# Mutating an antibody Fv against Listeria FliJ

A glycine sat in the middle of a helical binding site on the Listeria flagellar protein FliJ, leaving a stretch of backbone with no side chain to cover it. Hydrophobic residues lay nearby, and a row of arginines lined a neighboring helical segment.

Target sequence: MSYQLENILQGIHKSLQEAIESGATSQVENLQFEKQVYEKRLMRLKLRTFLQGRVQQLVWKSQDQLNQEKHQFESWFQDMNHIENRLKLSFDSQTGEAIGHKLMHERNQVLRDYGDDYRALVKSIKIK

Starting Fv: VH: EVQLVESGGGLVQPGGSLRLSCAASGFTVSNYLMHWVRQAPGKGLEWVGWIYGQNGLTDYADSVKGRFTISADTSKNTAYLQMNSLRAEDTAVYYCARVQSIFLYWGQGTLVTVSS VL: DIQMTQSPSSLSASVGDRVTITCRASQDIDDELAWYQQKPGKAPKLLIYSADTLQSGVPSRFSGSGSGTDFTLTISSLQPEDFATYYCQQLEYLRLTFGQGTKVEIK

Predicted structure:
């Protein structure tokens, strides 16, 4: 892409030189305008390519950070499961079941909310 | 006065070849990008490719790459479209055009029919 | 490649109506957009270049607007001779692309 525009600009420069040397005034004006147009196209292409690369790097870093937070949350969730099971075994059957149900309810509510929000956030990240 | 006149269209069998010409007057072909654009019957416009005569640089649409070749002869101020391995879907009116930001000129078109 | 999405695909209107055709580019093309009119059996005719600049000899009822990705061709008072198909075309990228066309039928 930029290779093609750079080559065309070189050709425009050569044609402009030839038109000036031959005194072709109207060709000079047209070629000067075309030069400006192609210079702008090249500048816009280079800037767009740079910005797209920069945005991609930021998206990748953001996704990586969210994945690290997800792994930490999953570890906490496993710890909660472990604590729940130990509490169930430490109390009589009726008390142990009541504690287990409450912990399971709170754990499932947090996991549901976090999981849905996380998936929505990851899906909302787009490269422009 | 800028004019572009296409010629060389006609009936050809699938797998055949045809060369179209675009004779230019009123400007020097090598100073501009020269494009070929085609239009199948009842369909829209499809870009085929371009040549920059100053250095022979070309580019082609994916649908024709490897089968079509664009060239230019500066001594005749003419661009050419060499079409090989023609298919029925290549049936179209072919236009040449000088397409730039402020000078947009089209020829009248030449019909290519690819049919048994 | 840049996709050019033109809307509507066809329309019917009466003489004197205001007609609006839109064209959307898949990427920012600045103001590098042209509008063409094509009548059956004829080559495309340039109407508008640089998004809003009227080509010499084109009636002033035609106008263009827009920049970036969204562009509009307007015919302020439709005439019988405006029965045609209209195409937009981006010019910023060397691999030219066209809208699919809008057929305007006069009632």
């Amino acid at each position: 892409m930029s290779y093609q525009l750079e080559n065309i600009l070189q050709g425009i420069h050569k044609s402009l030189q030839e038109a000036i040397e031959s005194g072709a005034t109207s060709q000079v004006e047209n070629l000067q305008f075309e030069k400006q147009v192609y210079e702008k196209r090249l500048m816009r292409l280079k800037l767009r390519t740079f910005l797209q690369g920069r945005v991609q790097q930021l998206v990748w870093k953001s996704q990586d950070q969210l994945n690290q937070e997800k792994h930490q949350f999953e570890s906490w969730f496993q710890d909660m499961n472990h604590i729940e099971n130990r509490l169930k075994l430490s109390f009589d059957s009726q008390t142990g079941e009541a504690i287990g149900h409450k912990l399971m309810h709170e754990r499932n509510q947090v996991l549901r909310d976090y999981g849905d929000d996380y998936r929505a956030l990851v899906k909302s990240i787009k490269i422009k | 006065e800028v004019q572009l006149v296409e010629s060389g269209g006609g009936l050809v069998q699938p797998g055949g070849s045809l060369r179209l010409s675009c004779a230019a007057s009123g400007f020097t072909v090598s100073n501009y990008l020269m494009h070929w654009v085609r239009q199948a019957p009842g369909k829209g416009l499809e870009w085929v490719g371009w040549i920059y005569g100053q250095n022979g640089l070309t580019d082609y649409a994916d649908s024709v790459k490897g089968r079509f070749t664009i060239s230019a002869d500066t001594s005749k101020n003419t661009a050419y479209l060499q079409m090989n391995s023609l298919r029925a879907e290549d049936t179209a009116v072919y236009y040449c055009a000088r397409v730039q930001s402020i000078f947009l000129y089209w020829g009248q078109g030449t019909l290519v029919t690819v049919s048994s | 490649d840049i996709q050019m999405t033109q809307s509507p695909s066809s329309l019917s209107a009466s003489v004197g109506d205001r007609v609006t055709i839109t064209c959307r580019a898949s990427q920012d093309i600045d103001d590098e957009l042209a509008w063409y009119q094509q009548k059956p059996g004829k080559a495309p005719k340039l109407l508008i270049y640089s998004a809003d600049t009227l080509q010499s000899g084109v009636p002033s009822r035609f106008s263009g607007s827009g920049s970036g990705t969204d562009f509009t061709l307007t015919i302020s008072s439709l005439q019988p001779e405006d029965f045609a198909t209209y195409y937009c075309q981006q010019l910023e990228y060397l691999r030219l692309t066209f809208g699919q066309g809008t057929k305007v039928e006069i009632k």

No antibody here was made or tested, and all structures and binding effects were computed. Each mutant was compared with the template, the best design up to that point. Numbering is sequential along each chain, and residues without a heavy-chain or light-chain label belong to the target.

## Heavy-chain Y52L

Heavy-chain Y52, in CDR-H2, lay against I8 and G11 and hydrogen-bonded to the I12 backbone. Leucine was predicted to weaken binding greatly, and no reliable pose emerged. The branched side chain offered neither a flat ring to cover the glycine nor a hydroxyl, which probably explained the loss.

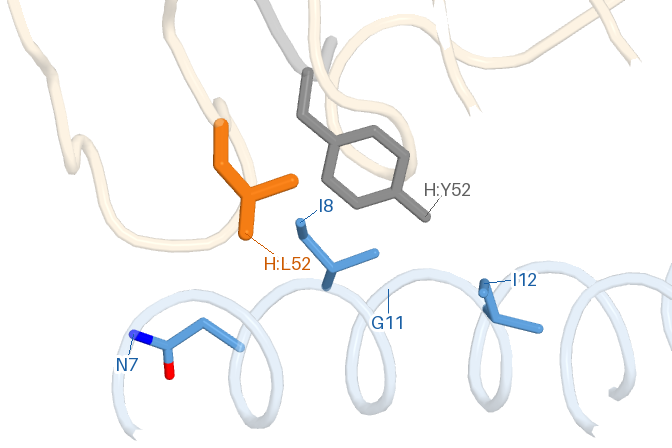
Heavy-chain Y52L near I8, G11 and I12, with the old side chain gray, the new one orange and target residues blue. Dashes in these pictures mark polar contacts in a single prediction; a bond that most other predictions lack is treated as absent in the text.

## Light-chain L91G

Light-chain L91, in CDR-L3, hydrogen-bonded to R41 through its backbone. In silico, the glycine mutant's affinity was on par with the template's. The bond survived, as it needed no side chain. Elsewhere, light-chain D31 paired with K40, while heavy-chain L33 lost touch with Y38.

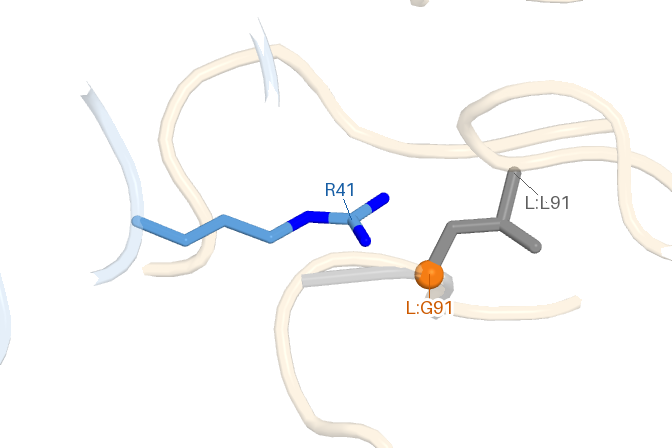
Light-chain L91G beside R41.

## Heavy-chain D59N + Q100H + light-chain Y93E

Heavy-chain D59 hydrogen-bonded to Q4, heavy-chain Q100 rested on E34, and light-chain Y93 hydrogen-bonded to R48. The combination was expected to weaken binding. Asparagine kept the Q4 bond, but histidine only grazed E34, and glutamate found no lasting partner despite complementing the charge of R48. Either loss could have contributed.

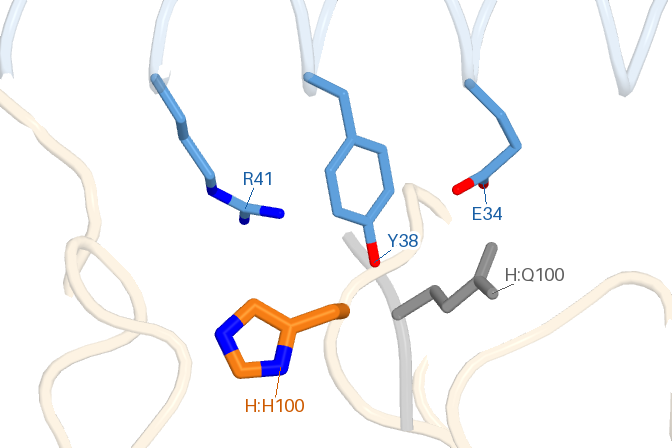
Heavy-chain Q100H with E34, Y38 and R41.

## Light-chain D28P + L94T + R95I

Light-chain D28 formed a salt bridge with R44 and a backbone hydrogen bond to R48. Light-chain L94 packed against L5 and I8, while light-chain R95 had no persistent contact. On this prediction, the mutations would make binding weaker.

Proline kept the backbone bond but lost the salt bridge, threonine traded hydrophobic packing for a hydrogen bond to Q4, and isoleucine merely brushed M1. The light-chain L91 bond to R41 also disappeared. The new contacts apparently did not repay these losses.

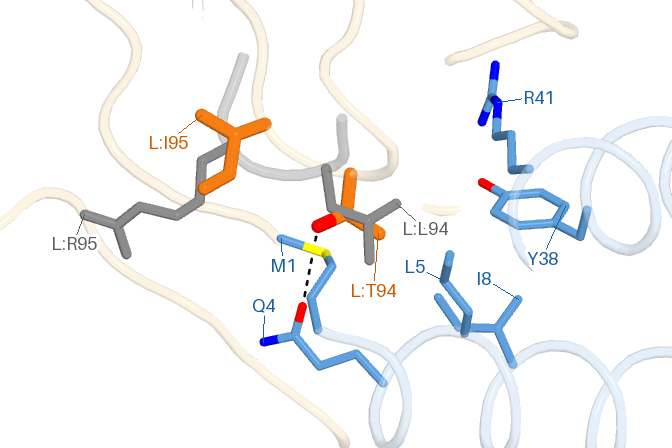
Light-chain L94T + R95I near M1, Q4, L5 and I8.

## Light-chain L91A

This mutant returned to the leucine whose backbone bonded to R41. Taken on its own, alanine appeared binding-neutral in the model. The bond again persisted, although light-chain L94 lost contact with I8. Together with the glycine result, this suggested that side-chain bulk mattered little here.

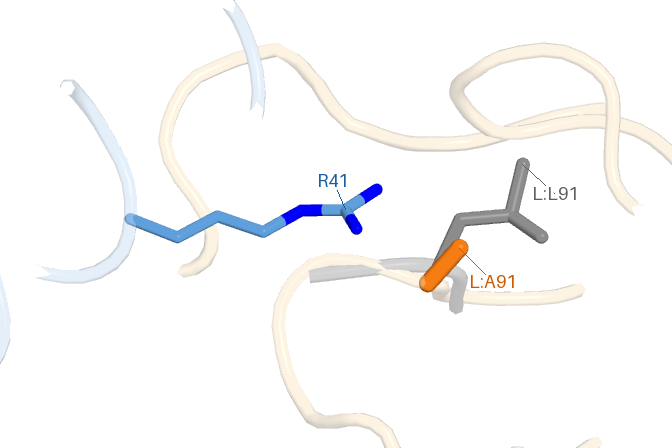
Light-chain L91A beside R41.

## Heavy-chain Y52D

Aspartate replaced the tyrosine that covered I8 and G11 and bonded to the I12 backbone. The prediction marked it as a likely setback. The Fv adopted a different pose, with the aspartate hydrogen-bonded to N7. A short, charged group presumably could not stand in for the ring on that nonpolar surface.

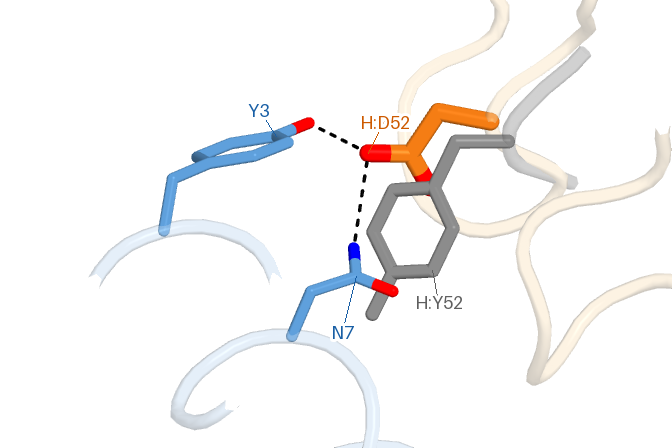
Heavy-chain Y52D near Y3 and N7, with the old binder laid onto the new pose.

## Heavy-chain L33V + L57E + F103G

Heavy-chain L33 touched I8 and Y38, heavy-chain L57 touched Q4, and heavy-chain F103 had no regular target contact. Together the mutations weakened predicted binding. Valine reached only I8, while glutamate retained Q4 and added a hydrogen bond to N7. Glycine contacted nothing and may have loosened CDR-H3, but no single cause was isolated.

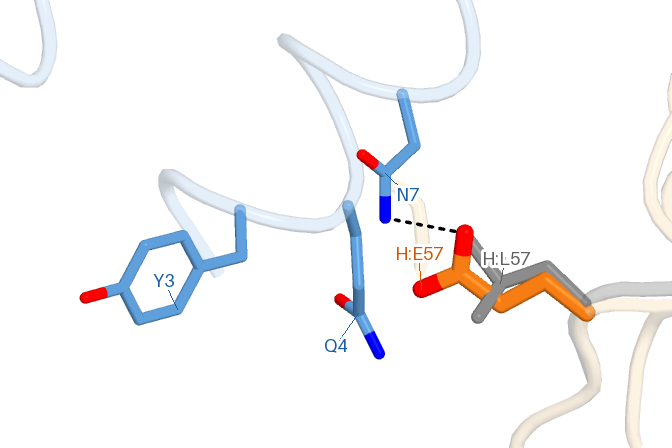
Heavy-chain L57E with Y3, Q4 and N7.

## Heavy-chain L33D

This mutation changed only the CDR-H1 leucine that packed against I8 and Y38. Computed affinity fell far below the template's, and the model found no convincing pose. Burying a carboxylate beside an isoleucine would cost hydration without supplying a countercharge, a plausible reason for the drop.

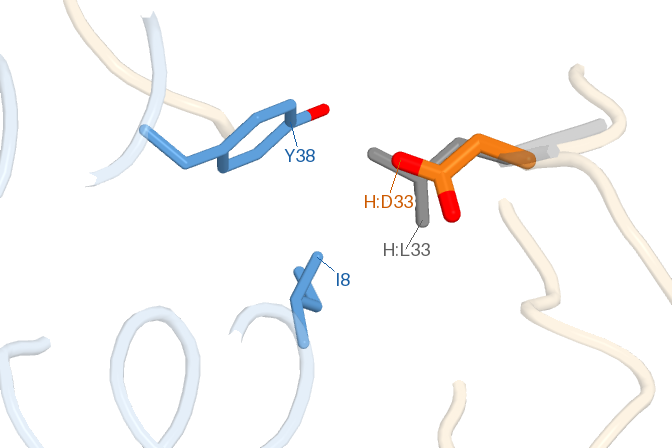
Heavy-chain L33D near I8 and Y38, laid onto the template's pose.

## Heavy-chain L33W + Y52F + S101Q

Heavy-chain L33 and Y52 shared I8, with the tyrosine also bonding to the I12 backbone, and heavy-chain S101 touched V37. The mutant was expected to bind much more weakly and could not be placed with confidence. Tryptophan and glutamine may have crowded the interface, and phenylalanine lacked the hydroxyl, but these effects could not be separated.

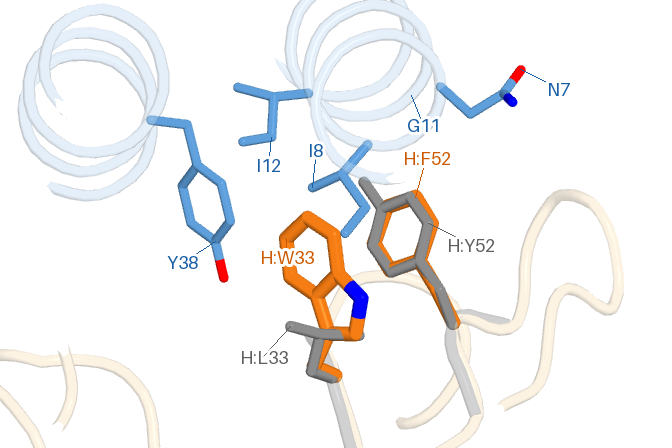
Heavy-chain Y52F + L33W near I8, G11, I12 and Y38, laid onto the template's pose.

## Heavy-chain F103Y + light-chain I29Y + L94F

Heavy-chain F103 made no stable contact, light-chain I29 grazed R44, and light-chain L94 sat against L5 and I8. On this prediction, binding would be far weaker. No dependable pose remained to explain why. All three side chains grew, so crowding at the interface or within the Fv was possible.

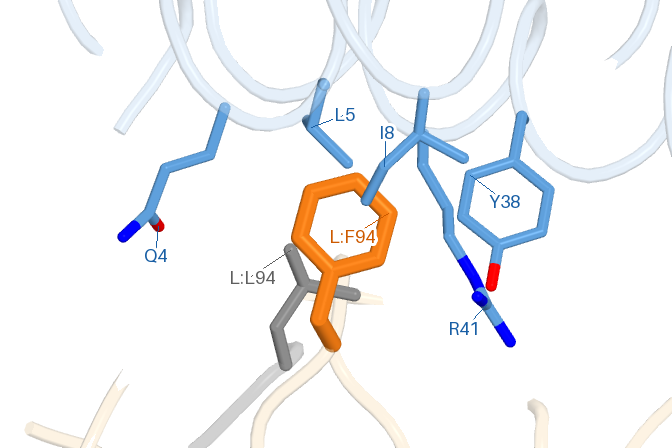
Light-chain L94F near L5, I8 and Y38, laid onto the template's pose.

## Heavy-chain L57P + D59L + light-chain I29R

Heavy-chain L57 and D59 held Q4 by packing and hydrogen bonding, respectively, and light-chain I29 lay at the edge of R44. Together the mutations appeared to disfavor binding strongly, leaving the modelled pose unresolved. Proline could have distorted CDR-H2, leucine could not replace the hydrogen bond, and arginine brought positive charge toward a basic patch.

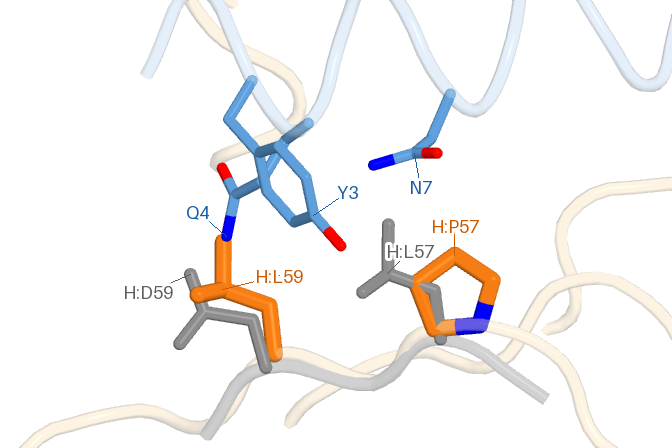
Heavy-chain L57P + D59L near Y3, Q4 and N7, laid onto the template's pose.

## Heavy-chain S30K

Heavy-chain S30, in CDR-H1, had no lasting contact with the target. Lysine was predicted to be an improvement, and this mutant became the template. Its long, positive side chain formed a salt bridge with E18, probably helping by reaching a charge that serine could not. Heavy-chain Q54 also gained contact with K14, while heavy-chain S101 left V37.

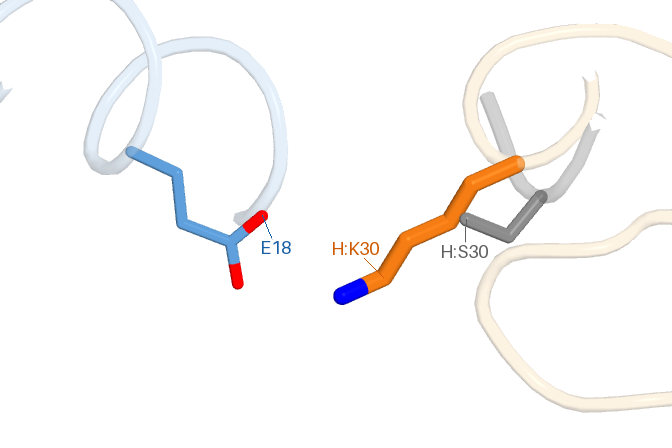
Heavy-chain S30K beside E18.

## Heavy-chain Y32R

In the new template, heavy-chain Y32 packed against E34. Arginine sharply weakened predicted binding. It did form a salt bridge with E34, while heavy-chain Q54 lost K14, so the contacts hardly explained the size of the drop. The ring may have supplied packing that an ion pair could not replace.

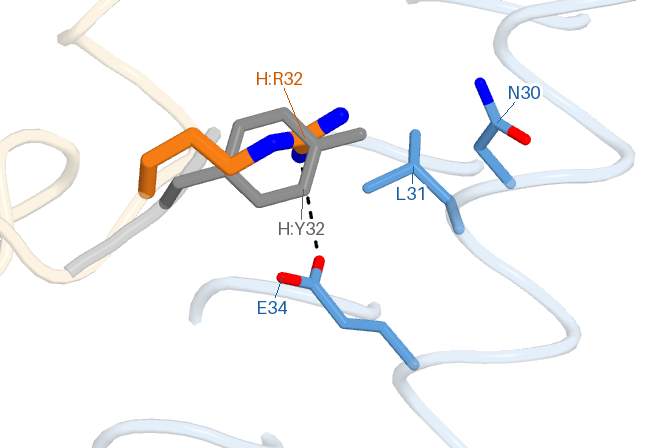
Heavy-chain Y32R with N30, L31 and E34.

## Light-chain R95P

Light-chain R95, in CDR-L3, did not consistently touch the target. In silico, the proline mutant's affinity declined steeply, and no credible pose was found. Proline restricts the backbone and may have reshaped the loop, displacing neighbors that bound L5, I8 and the arginines.

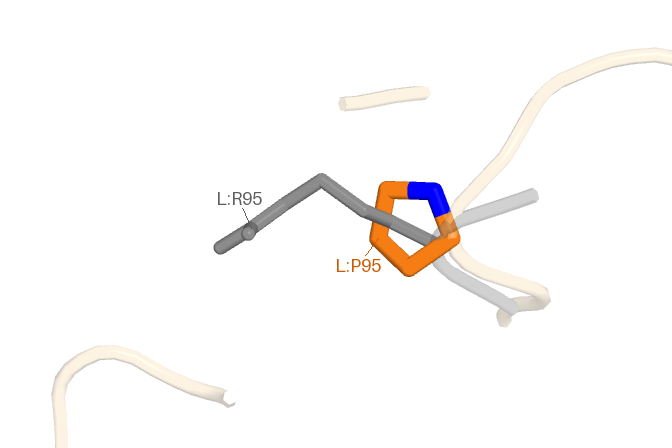
Light-chain R95P, with no target residue close enough to be drawn.

## Heavy-chain T28P + N55T + light-chain D30Y

Heavy-chain T28 and N55 only skimmed Q27 and N7, respectively. Light-chain D30 formed a salt bridge with K40 and packed against R44. The combination was expected to improve binding, and it became the template, with heavy-chain S30K retained.

Proline settled against Q27, threonine both packed against and hydrogen-bonded to N7, and tyrosine kept the R44 contact. The K40 salt bridge vanished, as did those from light-chain D28 to R44 and light-chain E32 to R41. Closer packing may have outweighed these ion pairs, though no one mutation could take the credit.

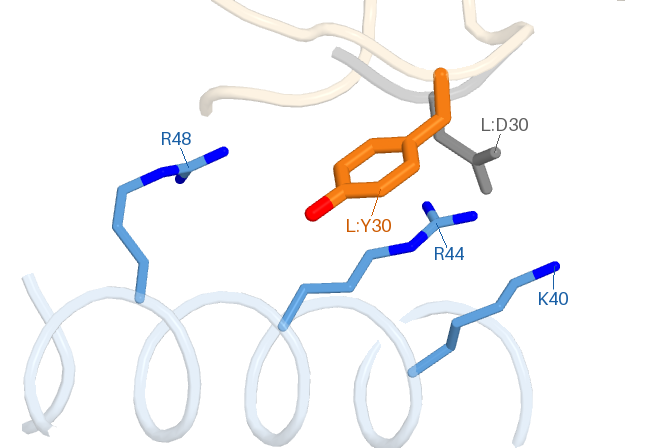
Light-chain D30Y with K40, R44 and R48.

## Heavy-chain K30N + Y52W + Q100Y

Heavy-chain K30 paired with E18, and heavy-chain Q100 now hydrogen-bonded to Y38. Heavy-chain Y52 covered I8 and G11 and bonded to the backbones of I8 and I12. On this prediction, the mutations would make binding weaker.

Asparagine lost E18 and scarcely reached S15. Tryptophan packed against I8, G11 and I12 but made neither backbone bond. The new tyrosine exchanged Y38 for N30 and E34. The added aromatic surface seemingly failed to offset the lost polar contacts.

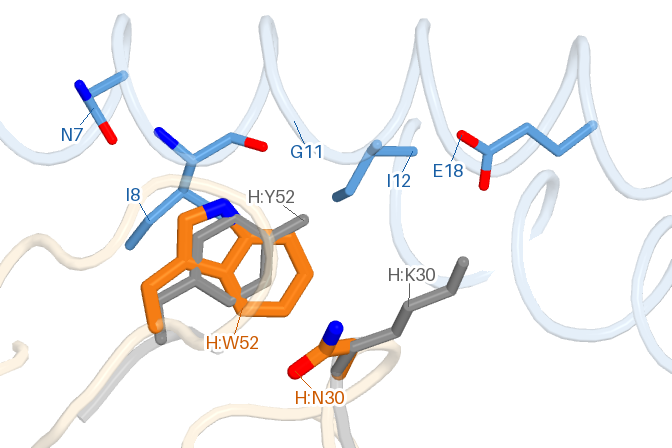
Heavy-chain Y52W + K30N near I8, G11, I12 and E18.

## Heavy-chain V99Y

Heavy-chain V99, in CDR-H3, had no steady partner on the target. Taken on its own, tyrosine appeared neutral for computed binding and was not kept. It packed against Y38 and hydrogen-bonded to R41, which also gained salt bridges with light-chain E32 and E92. However, heavy-chain Y32 lost E34 and light-chain L94 lost I8, so the changes may have cancelled.

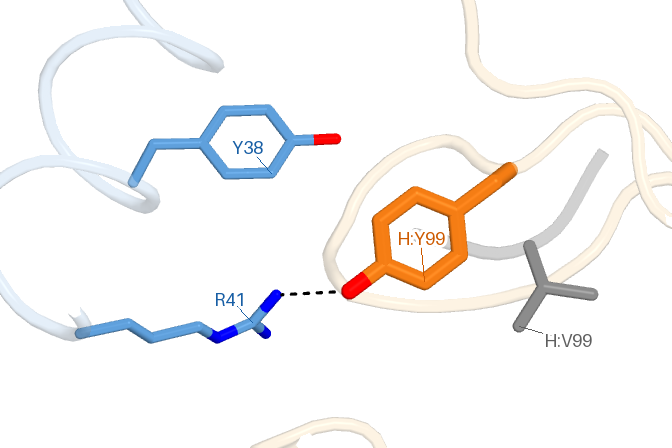
Heavy-chain V99Y with Y38 and R41.

## What the predictions favored

The best design carried heavy-chain T28P + S30K + N55T and light-chain D30Y. It was predicted to bind far better than the starting Fv, with moderate confidence in the interface.

Final Fv: VH: EVQLVESGGGLVQPGGSLRLSCAASGFPVKNYLMHWVRQAPGKGLEWVGWIYGQTGLTDYADSVKGRFTISADTSKNTAYLQMNSLRAEDTAVYYCARVQSIFLYWGQGTLVTVSS VL: DIQMTQSPSSLSASVGDRVTITCRASQDIYDELAWYQQKPGKAPKLLIYSADTLQSGVPSRFSGSGSGTDFTLTISSLQPEDFATYYCQQLEYLRLTFGQGTKVEIK

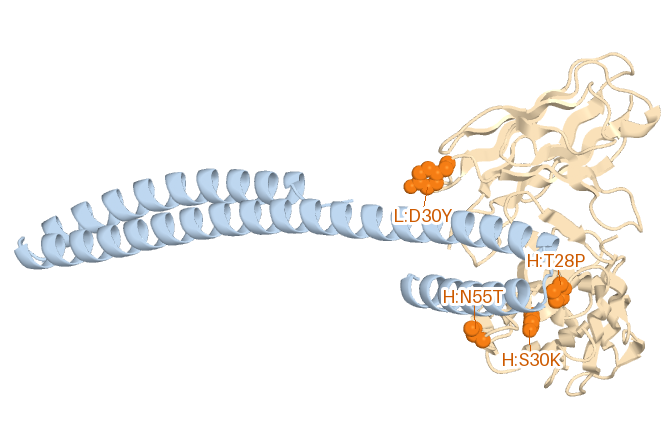
The final complex, with the target pale blue, the binder pale orange and side chains that differ from the start as orange spheres.

Around I8 and G11, the predictions favored tyrosine at heavy-chain 52, combining a flat ring with backbone hydrogen bonding, and leucines at heavy-chain 33 and light-chain 94. At the rim, they favored lysine at heavy-chain 30 to reach E18. They also favored, as a set, heavy-chain P28 on Q27, heavy-chain T55 on N7 and light-chain Y30 on R44.

Along the arginines, light-chain E92 and Y93 supplied a salt bridge and a hydrogen bond, while light-chain 91 worked through its backbone and tolerated small side chains. The predictions argued against aspartate beside I8, leucine at heavy-chain 52, arginine at heavy-chain 32 and proline at light-chain 95. An extra salt bridge or aromatic contact did not by itself ensure stronger predicted binding.